Client: A tryptophan stands out in one of my target's helices, just ahead of a leucine and an isoleucine. The target is a polyketide cyclase/dehydrase/lipid transport protein from Micromonosporaceae.

Target sequence: MSRSSVTVGDHGSARHSVSVERVIASPAARIFDLLADPALHARLDGSGTVLGSHARNPRRLFPGATFTMDMRVRVPYRMWNSVVEFEENRRIAWRQELGHHVWRYELEPATDSATMVRETFDWSTCRAKWLIHAMSWAERNQRSMTATLDRLAALVERSY

My starting minibinder, 78 residues long: QKRKMTKKEKKKAVDFILKVLKTGDEEEIKKAWKELNKYLKDIGQNTPAYKEFKDMLFLIKKDPEFRYRFDEKIEELN

The two are predicted to dock like this:
């Protein structure tokens, strides 16, 4: 059973973020490759809102890449994203371009064969950050984020 | 004069919007929007508070996930 911890930022830009962390039994490079593949995002998404990757997306994300995901909450829609942080095997983040919130993944080797993975939902640049997150969005996202890290771990383990 | 909405004003705006969304009646929504806009004029259209409120309305109208999260909050109030 995996163990995750939750961190809510309360100063500076960290005031508007929530993170979950998990150790995943895999080298960082392998985990990073899965995160950088938008075709896998629907399989990783713990919220259940990502349907798939648009056919024109790059096969692998890179610094400054834009990509479009087919989404569904109640009805289907498209959402475009921009990669805003990219450090091979260490960090990848993208900004959802309508609300301007950021999804960030940080990878830190714990051992040669295990990596601490931190997933952060950062709404410091969101257009309505103070109002919407005060209504418990951060808490709702924590479960989806924990589920995402669990799916990531399972995907890495299954391909073994 | 540029000022931010107070916590009380923010709460009033949120409660008003949630009440309007709970009714579901477009005519009531139009009336409530006109009334809320009068309130916002009292705090000044060139203020950060007015901009923050307009940004929230923009997302409610344009971002299906943002709208869904608002609707979830309405359901919790029931």
């Amino acid at each position: 059973m995996s163990r995750s911890s939750v961190t809510v930022g309360d100063h500076g830009s960290a005031r508007h973020s929530v993170s979950v962390e998990r150790v995943i039994a895999s080298p960082a490079a392998r985990i990073f490759d899965l995160l950088a593949d938008p075709a896998l995002h629907a399989r990783l998404d713990g919220s259940g809102t990502v349907l798939g990757s648009h056919a024109r997306n790059p096969r692998r994300l890179f610094p400054g890449a834009t990509f479009t995901m087919d989404m569904r909450v109640r009805v289907p829609y498209r959402m475009w994203n921009s990669v805003v942080e990219f450090e091979e095997n260490r960090r990848i983040a993208w900004r959802q371009e309508l609300g301007h919130h950021v999804w960030r993944y940080e990878l830190e080797p714990a051992t040669d064969s295990a990596t601490m993975v931190r997933e952060t939902f950062d709404w410091s640049t969101c257009r309505a950050k103070w109002l919407i997150h005060a209504m418990s969005w951060a808490e709702r996202n924590q479960r989806s984020m924990t589920a995402t890290l669990d799916r990531l771990a399972a995907l890495v383990e299954r391909s073994y | 004069q540029k000022r931010k909405m107070t916590k009380k004003e923010k709460k009033k705006a949120v409660d008003f919007i949630l009440k309007v969304l709970k009714t579901g009646d477009e005519e009531e929504i139009k009336k409530a929007w006109k009334e809320l806009n009068k309130y916002l004029k009292d705090i000044g259209q060139n203020t950060p508070a007015y901009k923050e409120f307009k940004d929230m309305l923009f997302l409610i109208k344009k971002d299906p996930e943002f709208r869904y999260r608002f609707d979830e909050k309405i359901e919790e109030l029931n």

Consultant: That is the target's W130, with a broad ring suited to burial against another protein. Every structure and outcome here reflects how a prediction model sees the interface, and none is measured in a lab. The starting design, our current lead, has no reliably predicted placement on the target.

Client: What happens with F to P at position 58, in the binder's third helix, and D to S at position 63, in the following loop?

Consultant: Predicted binding is reduced. Neither design docks convincingly, so contacts offer no explanation, though proline may disrupt the helix.

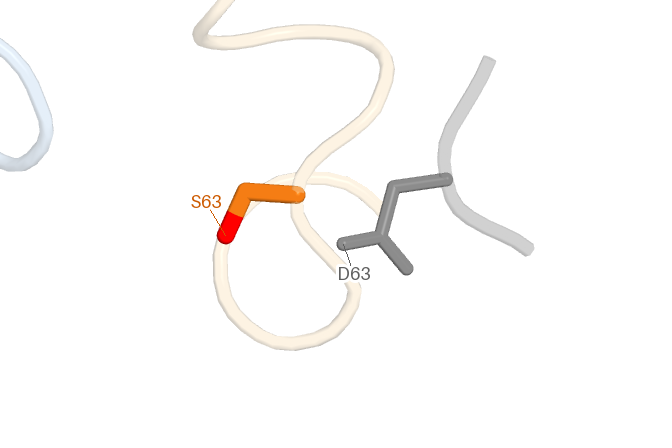
D to S at position 63, with no target residue near enough to draw; close-ups show old side chains gray, new ones orange and target residues blue. Dashes in these pictures mark polar contacts in a single prediction; only those that persist from model to model count as bonds in the text.

Client: And E to T at position 65 with E to N at position 76, both in helix 4?

Consultant: This variant also has reduced predicted binding. It removes two negative charges, but without a dependable pose the cause is unclear.

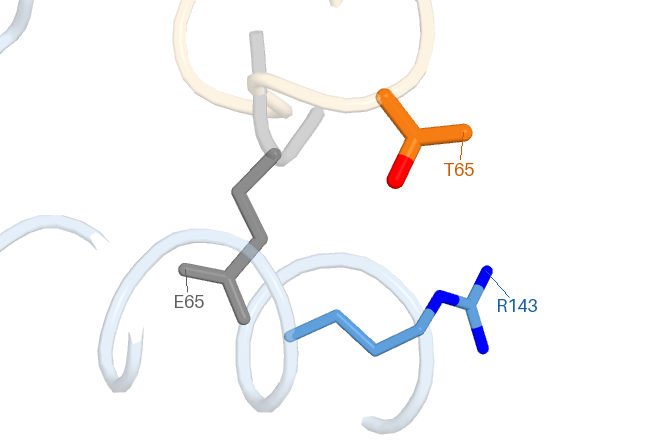
E to T at position 65, shown with target R143.

Client: Take M to L at position 5, in an early loop, with E to F at position 65.

Consultant: Again, predicted binding is reduced. Position 65 trades its charge for an aromatic ring, and the placement stays too uncertain to interpret.

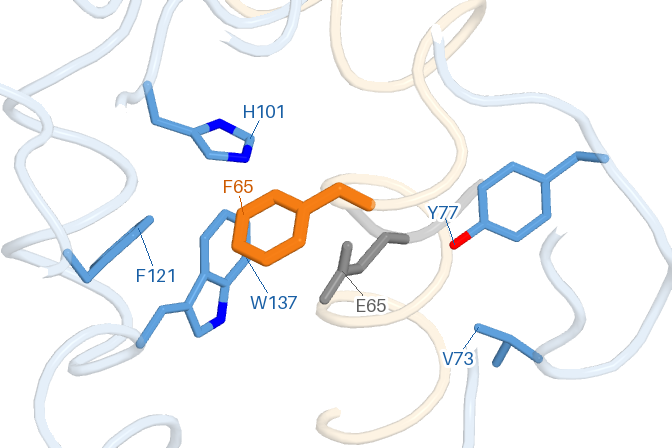
E to F at position 65, with target V73, Y77, H101, F121 and W137.

Client: What about P to V at position 64 and F to K at position 70, in helix 4?

Consultant: The pair leaves predicted binding reduced. Proline often suits the start of a helix, and lysine is a poor stand-in for a hydrophobic ring, but no trustworthy contacts support either explanation.

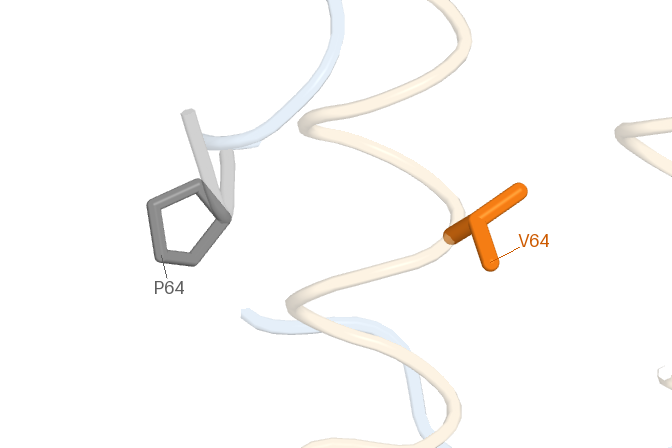
P to V at position 64, with no target residue within drawing range.

Client: How about K to R at position 10, in helix 1, and D to E at position 71, in helix 4?

Consultant: Predicted binding is essentially unchanged. Both changes preserve charge, and the binder still finds no clear position. The starting design remains the current lead.

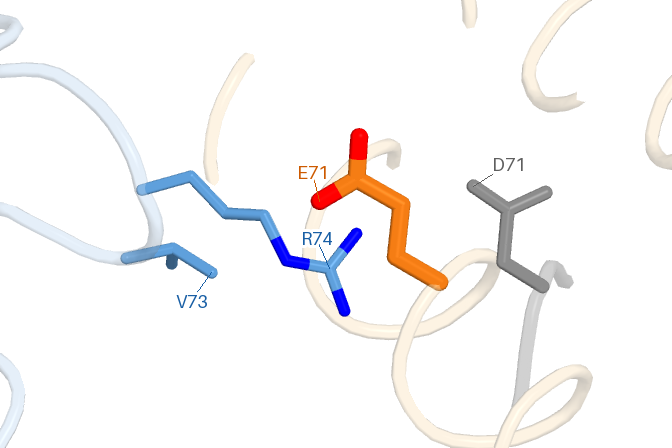
D to E at position 71, beside target V73 and R74.

Client: Suppose we make V to F at position 14, in helix 1, and Y to E at position 68, in helix 4.

Consultant: Predicted binding is improved, and a credible pose appears where there was none. F14 rests against target A134. E68 lies along target V73 and Y77 and hydrogen-bonds to the backbone of R74 and V75. A carboxylate is a good partner for a loop's exposed amide groups, so it may anchor the helix, although the credit could belong to either change. This becomes the current lead.

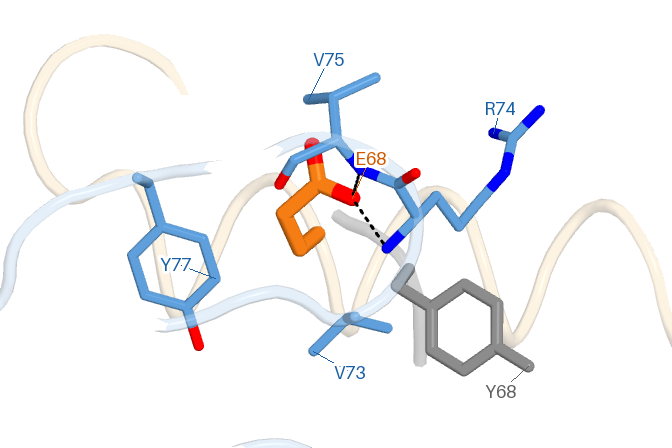
Y to E at position 68, with target V73, R74, V75 and Y77.

Client: From there, what do E to A at position 65 and E to Q at position 68 do?

Consultant: They leave predicted binding reduced, and the pose becomes unreliable. In the current lead, E65 nestles against target Y77, M79 and W137 and hydrogen-bonds to Q96 and H101. Alanine lacks that reach, while glutamine at 68 keeps the shape but loses the charge. At least one of these glutamates seems important.

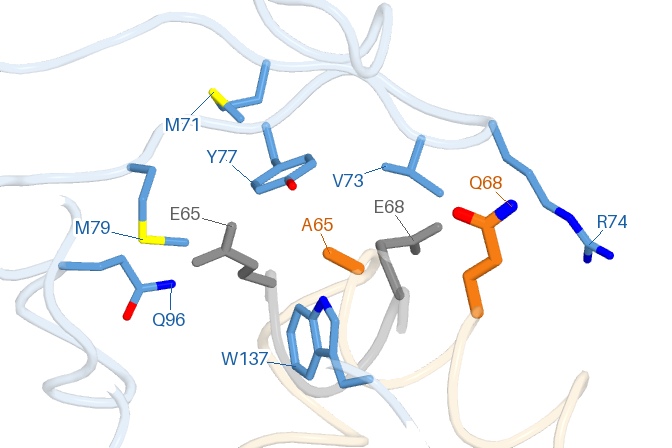
E to A at position 65 and E to Q at position 68, among target M71, V73, R74, Y77, M79, Q96 and W137.

Client: And F to I at position 14 with E to I at position 76?

Consultant: Predicted binding is sharply reduced, with no dependable placement left. The variant gives up the ring that meets target A134 and the glutamate that forms a salt bridge with target R140. Either loss could be responsible.

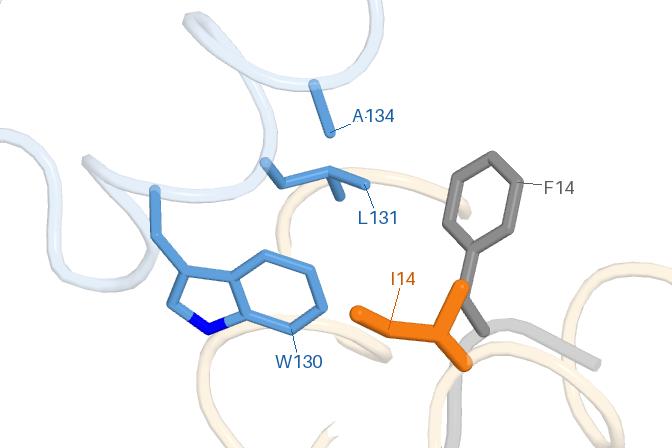
F to I at position 14, near target W130, L131 and A134.

Client: What of L to N at position 59, in helix 3, and R to F at position 69, in helix 4?

Consultant: Here predicted binding is greatly reduced, and the docking turns uncertain. L59 normally meets target L98, a greasy contact ill suited to asparagine. R69 stretches across target V73, M135 and W137, despite the like charge of R140 nearby. Phenylalanine removes that repulsion but may fit less well than a long, flexible chain.

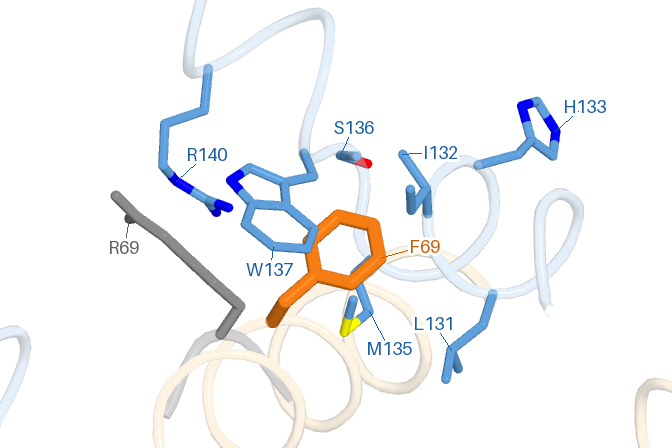
R to F at position 69, with target L131, I132, H133, M135, S136, W137 and R140.

Client: Consider T to V at position 47, in the loop before helix 3, and D to E at position 55, within that helix.

Consultant: Predicted binding is greatly improved. V47 just grazes target W130, where threonine has no lasting contact, and E55 lies against target R127 as aspartate does. The larger differences are elsewhere: binder F14 and L40 now press on W130, and K10 hydrogen-bonds to the backbone of target A134. Meanwhile, binder E72, K73 and E76 lose contacts around target S136 and R140. The binder may be settling more snugly around the tryptophan, though the two changes alone do not obviously explain it. This is now the current lead.

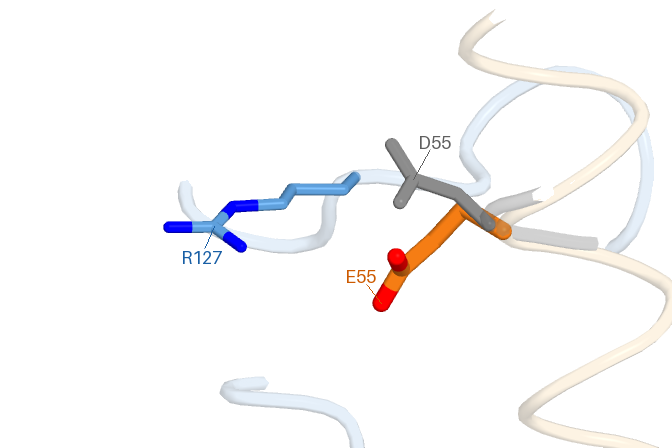
D to E at position 55, beside target R127.

Client: Back in helix 4, how do F to L at position 66 and E to I at position 68 fare?

Consultant: Their predicted binding is reduced. F66 fills a pocket formed by target G99, C126, L131, I132 and W137, whereas leucine reaches only L131. I68 still touches target V73 and R74, but loses Y77 and the glutamate's hydrogen bond and salt bridge to R74. Both positions appear less well matched.

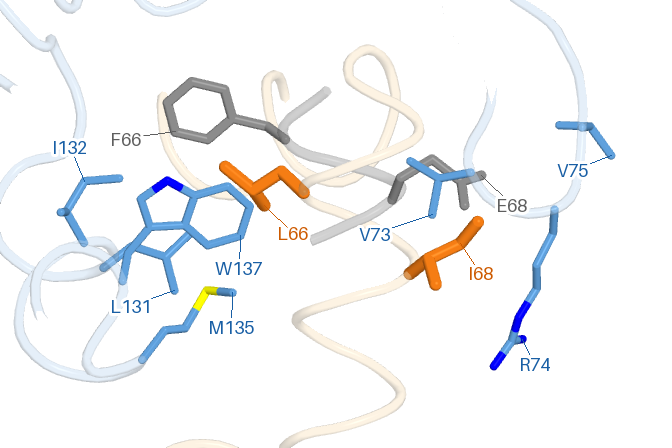
F to L at position 66 and E to I at position 68, with target V73, R74, V75, L131, I132, M135 and W137.

Client: What if we use A to I at position 13, in helix 1, with E to K at position 68?

Consultant: Predicted binding comes out reduced. Isoleucine only skims target W130, as alanine does. K68 keeps only the contact with target V73, and its positive charge is probably unwelcome beside R74. Binder K10 also loses its hydrogen bonds, and new contacts elsewhere apparently fail to compensate.

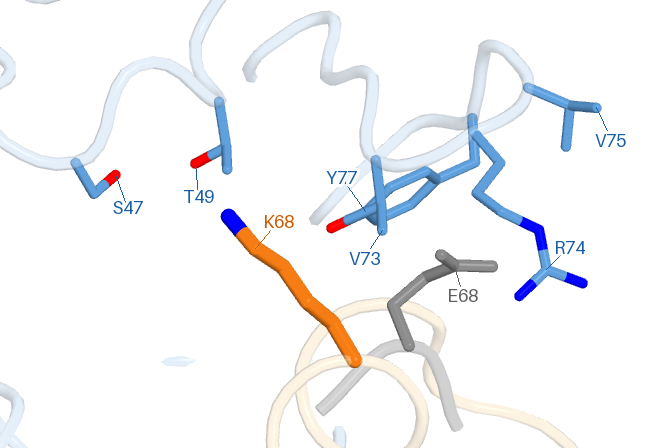
E to K at position 68, with target S47, T49, V73, R74, V75 and Y77.

Client: And M to A at position 56, in helix 3, with E to G at position 75, in helix 4?

Consultant: Predicted binding is about unchanged, so the current lead stays. M56 covers target A128, W130 and L131, while alanine keeps just L131. Glycine drops a faint contact with target R74. Binder F14 leaves W130, but L36 and E52 now lean on it, which may offset the losses.

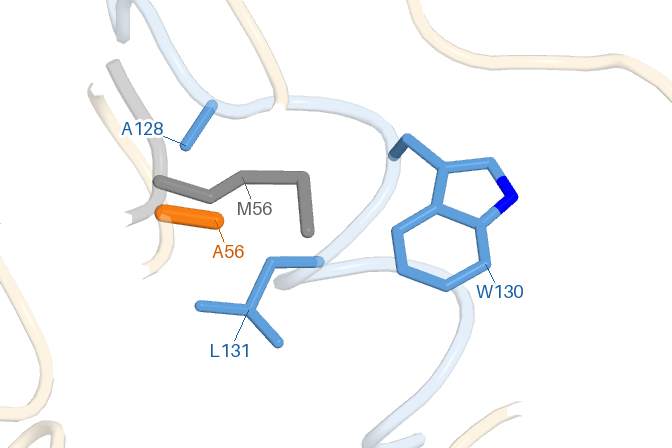
M to A at position 56, with target A128, W130 and L131.

Client: Try L to E at position 40, in helix 2, and N to D at position 46, in the following loop.

Consultant: The result is reduced predicted binding. Position 46 keeps its backbone hydrogen bond to target W130, but E40 loses leucine's contact with that ring, and binder K10 loses its hydrogen bonds. Extra charge beside the tryptophan is a plausible cause.

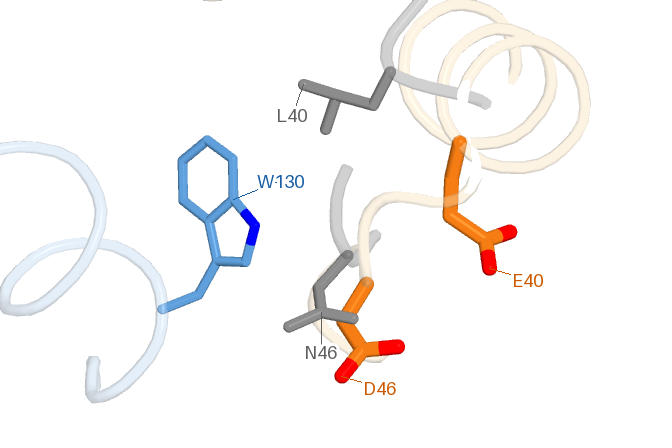
N to D at position 46 and L to E at position 40, around target W130.

Client: What about F to Y at position 66 and E to M at position 72, in helix 4?

Consultant: Predicted binding is improved. Y66 keeps most of phenylalanine's pocket contacts, giving up target L131 but reaching H101 and hydrogen-bonding to it. M72 exchanges a salt bridge with target R140 for packing against V73 and R140, while binder E76 takes over the bridge. A hydroxyl with a buried partner and extra nonpolar contact could each help. Both changes go into the current lead.

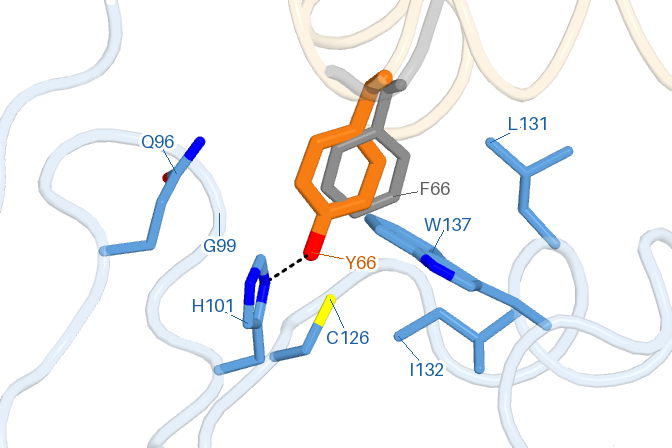
F to Y at position 66, among target Q96, G99, H101, C126, L131, I132 and W137.

Client: Then P to H at position 48, in the loop before helix 3, with M to D at position 72?

Consultant: That gives reduced predicted binding. Histidine touches target W130 as proline does, but binder L40 and N46 lose their hold on it. D72 forms a salt bridge with target R140 at the expense of methionine's packing. Either a shifted loop or the lost packing may be the cost.

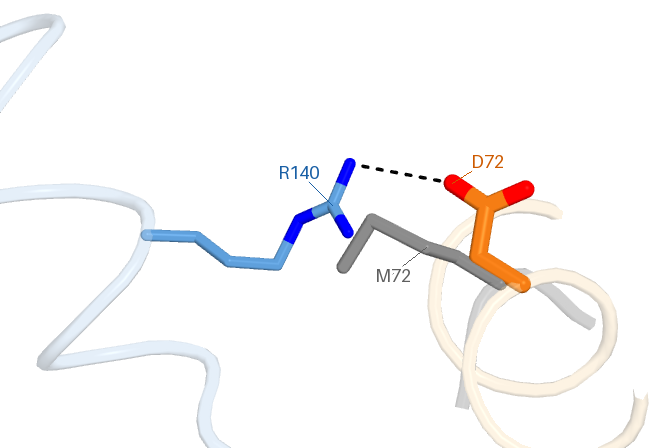
M to D at position 72, beside target R140.

Client: How does I to V at position 17, in helix 1, do with D to E at position 71?

Consultant: Predicted binding is practically unchanged, and the current lead stands. Valine loses a marginal contact with target W130, which binder L36 now touches. E71 rests against target R74 without aspartate's salt bridge, suggesting that bridge is dispensable.

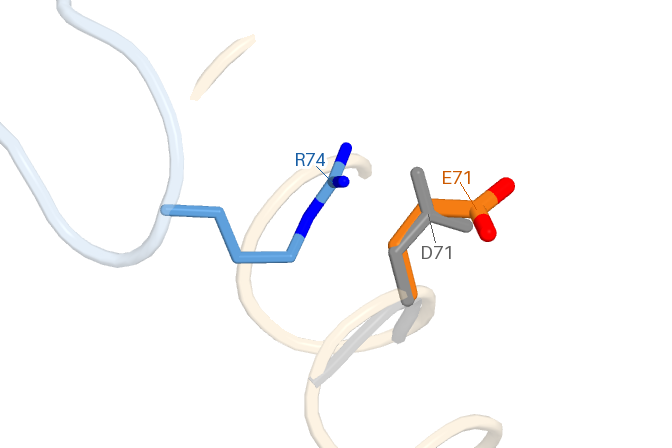
D to E at position 71, next to target R74.

Client: And D to L at position 63 with P to M at position 64, where the loop enters helix 4?

Consultant: Predicted binding is reduced by a wide margin, and the pose is no longer credible. D63 hydrogen-bonds to target Q96 and touches L98, while P64 sits against target Y77. Aspartate followed by proline is a classic helix start, so replacing them may cost both contacts and local shape.

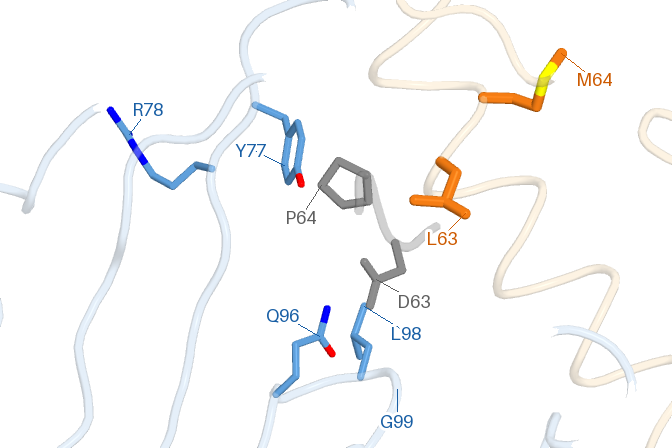
D to L at position 63 and P to M at position 64, with target Y77, R78, Q96, L98 and G99.

Client: What comes of E to L at position 65 and F to W at position 70?

Consultant: Predicted binding is reduced. L65 preserves the contacts with target Y77, M79 and W137 but cannot hydrogen-bond to Q96. W70 adds target L131 to phenylalanine's contact with M135, yet binder Y66 loses H101 and C126. The added packing seems not to repay the lost polar contacts.

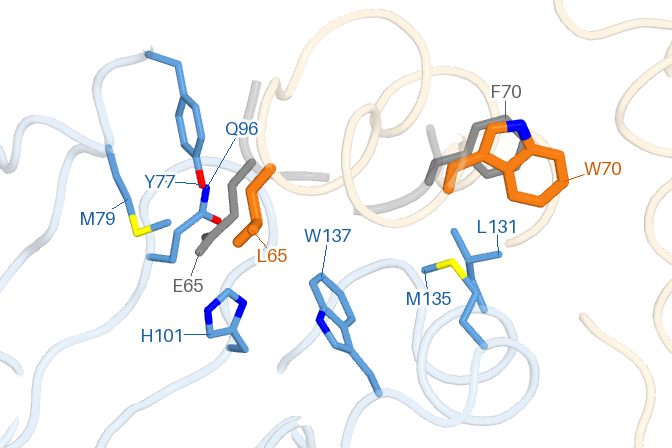
E to L at position 65 and F to W at position 70, with target Y77, M79, Q96, H101, L131, M135 and W137.

Client: Which design is best overall?

Consultant: The current lead, with F14, V47, E55, Y66, E68 and M72 as its new residues. Its predicted binding is greatly improved over the start, and its interface is confidently modelled.

Final sequence: QKRKMTKKEKKKAFDFILKVLKTGDEEEIKKAWKELNKYLKDIGQNVPAYKEFKEMLFLIKKDPEYRERFDMKIEELN

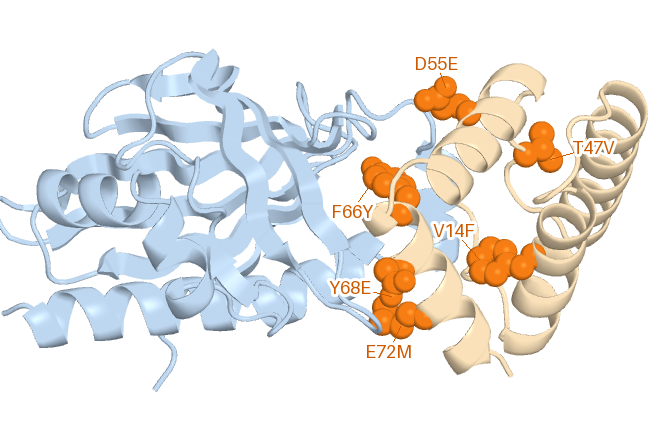
The whole final complex, with the target pale blue, the binder pale orange and the side chains that differ from the start as orange spheres.

Client: So what does this target want from a binder?

Consultant: The predictions favor a largely nonpolar cradle for target W130, built from binder F14, L40 and P48, with L59 against target L98 nearby. Along helix 4, they favor an aromatic ring at 66, preferably tyrosine reaching target H101, and glutamate at 68 to meet the backbone and charge of target R74. They also favor glutamate at 65 facing target Q96, aspartate and proline at 63 and 64, a long side chain like R69 across target M135 and W137, and methionine at 72 with glutamate at 76 beside target R140. Positions 17, 56, 71 and 75 look more forgiving.

The predictions argue against charge at 40, a smaller side chain at 66, a neutral or positive residue at 68, and nonpolar replacements at 63 and 65. Since every change comes paired with another, each single-position preference remains an inference.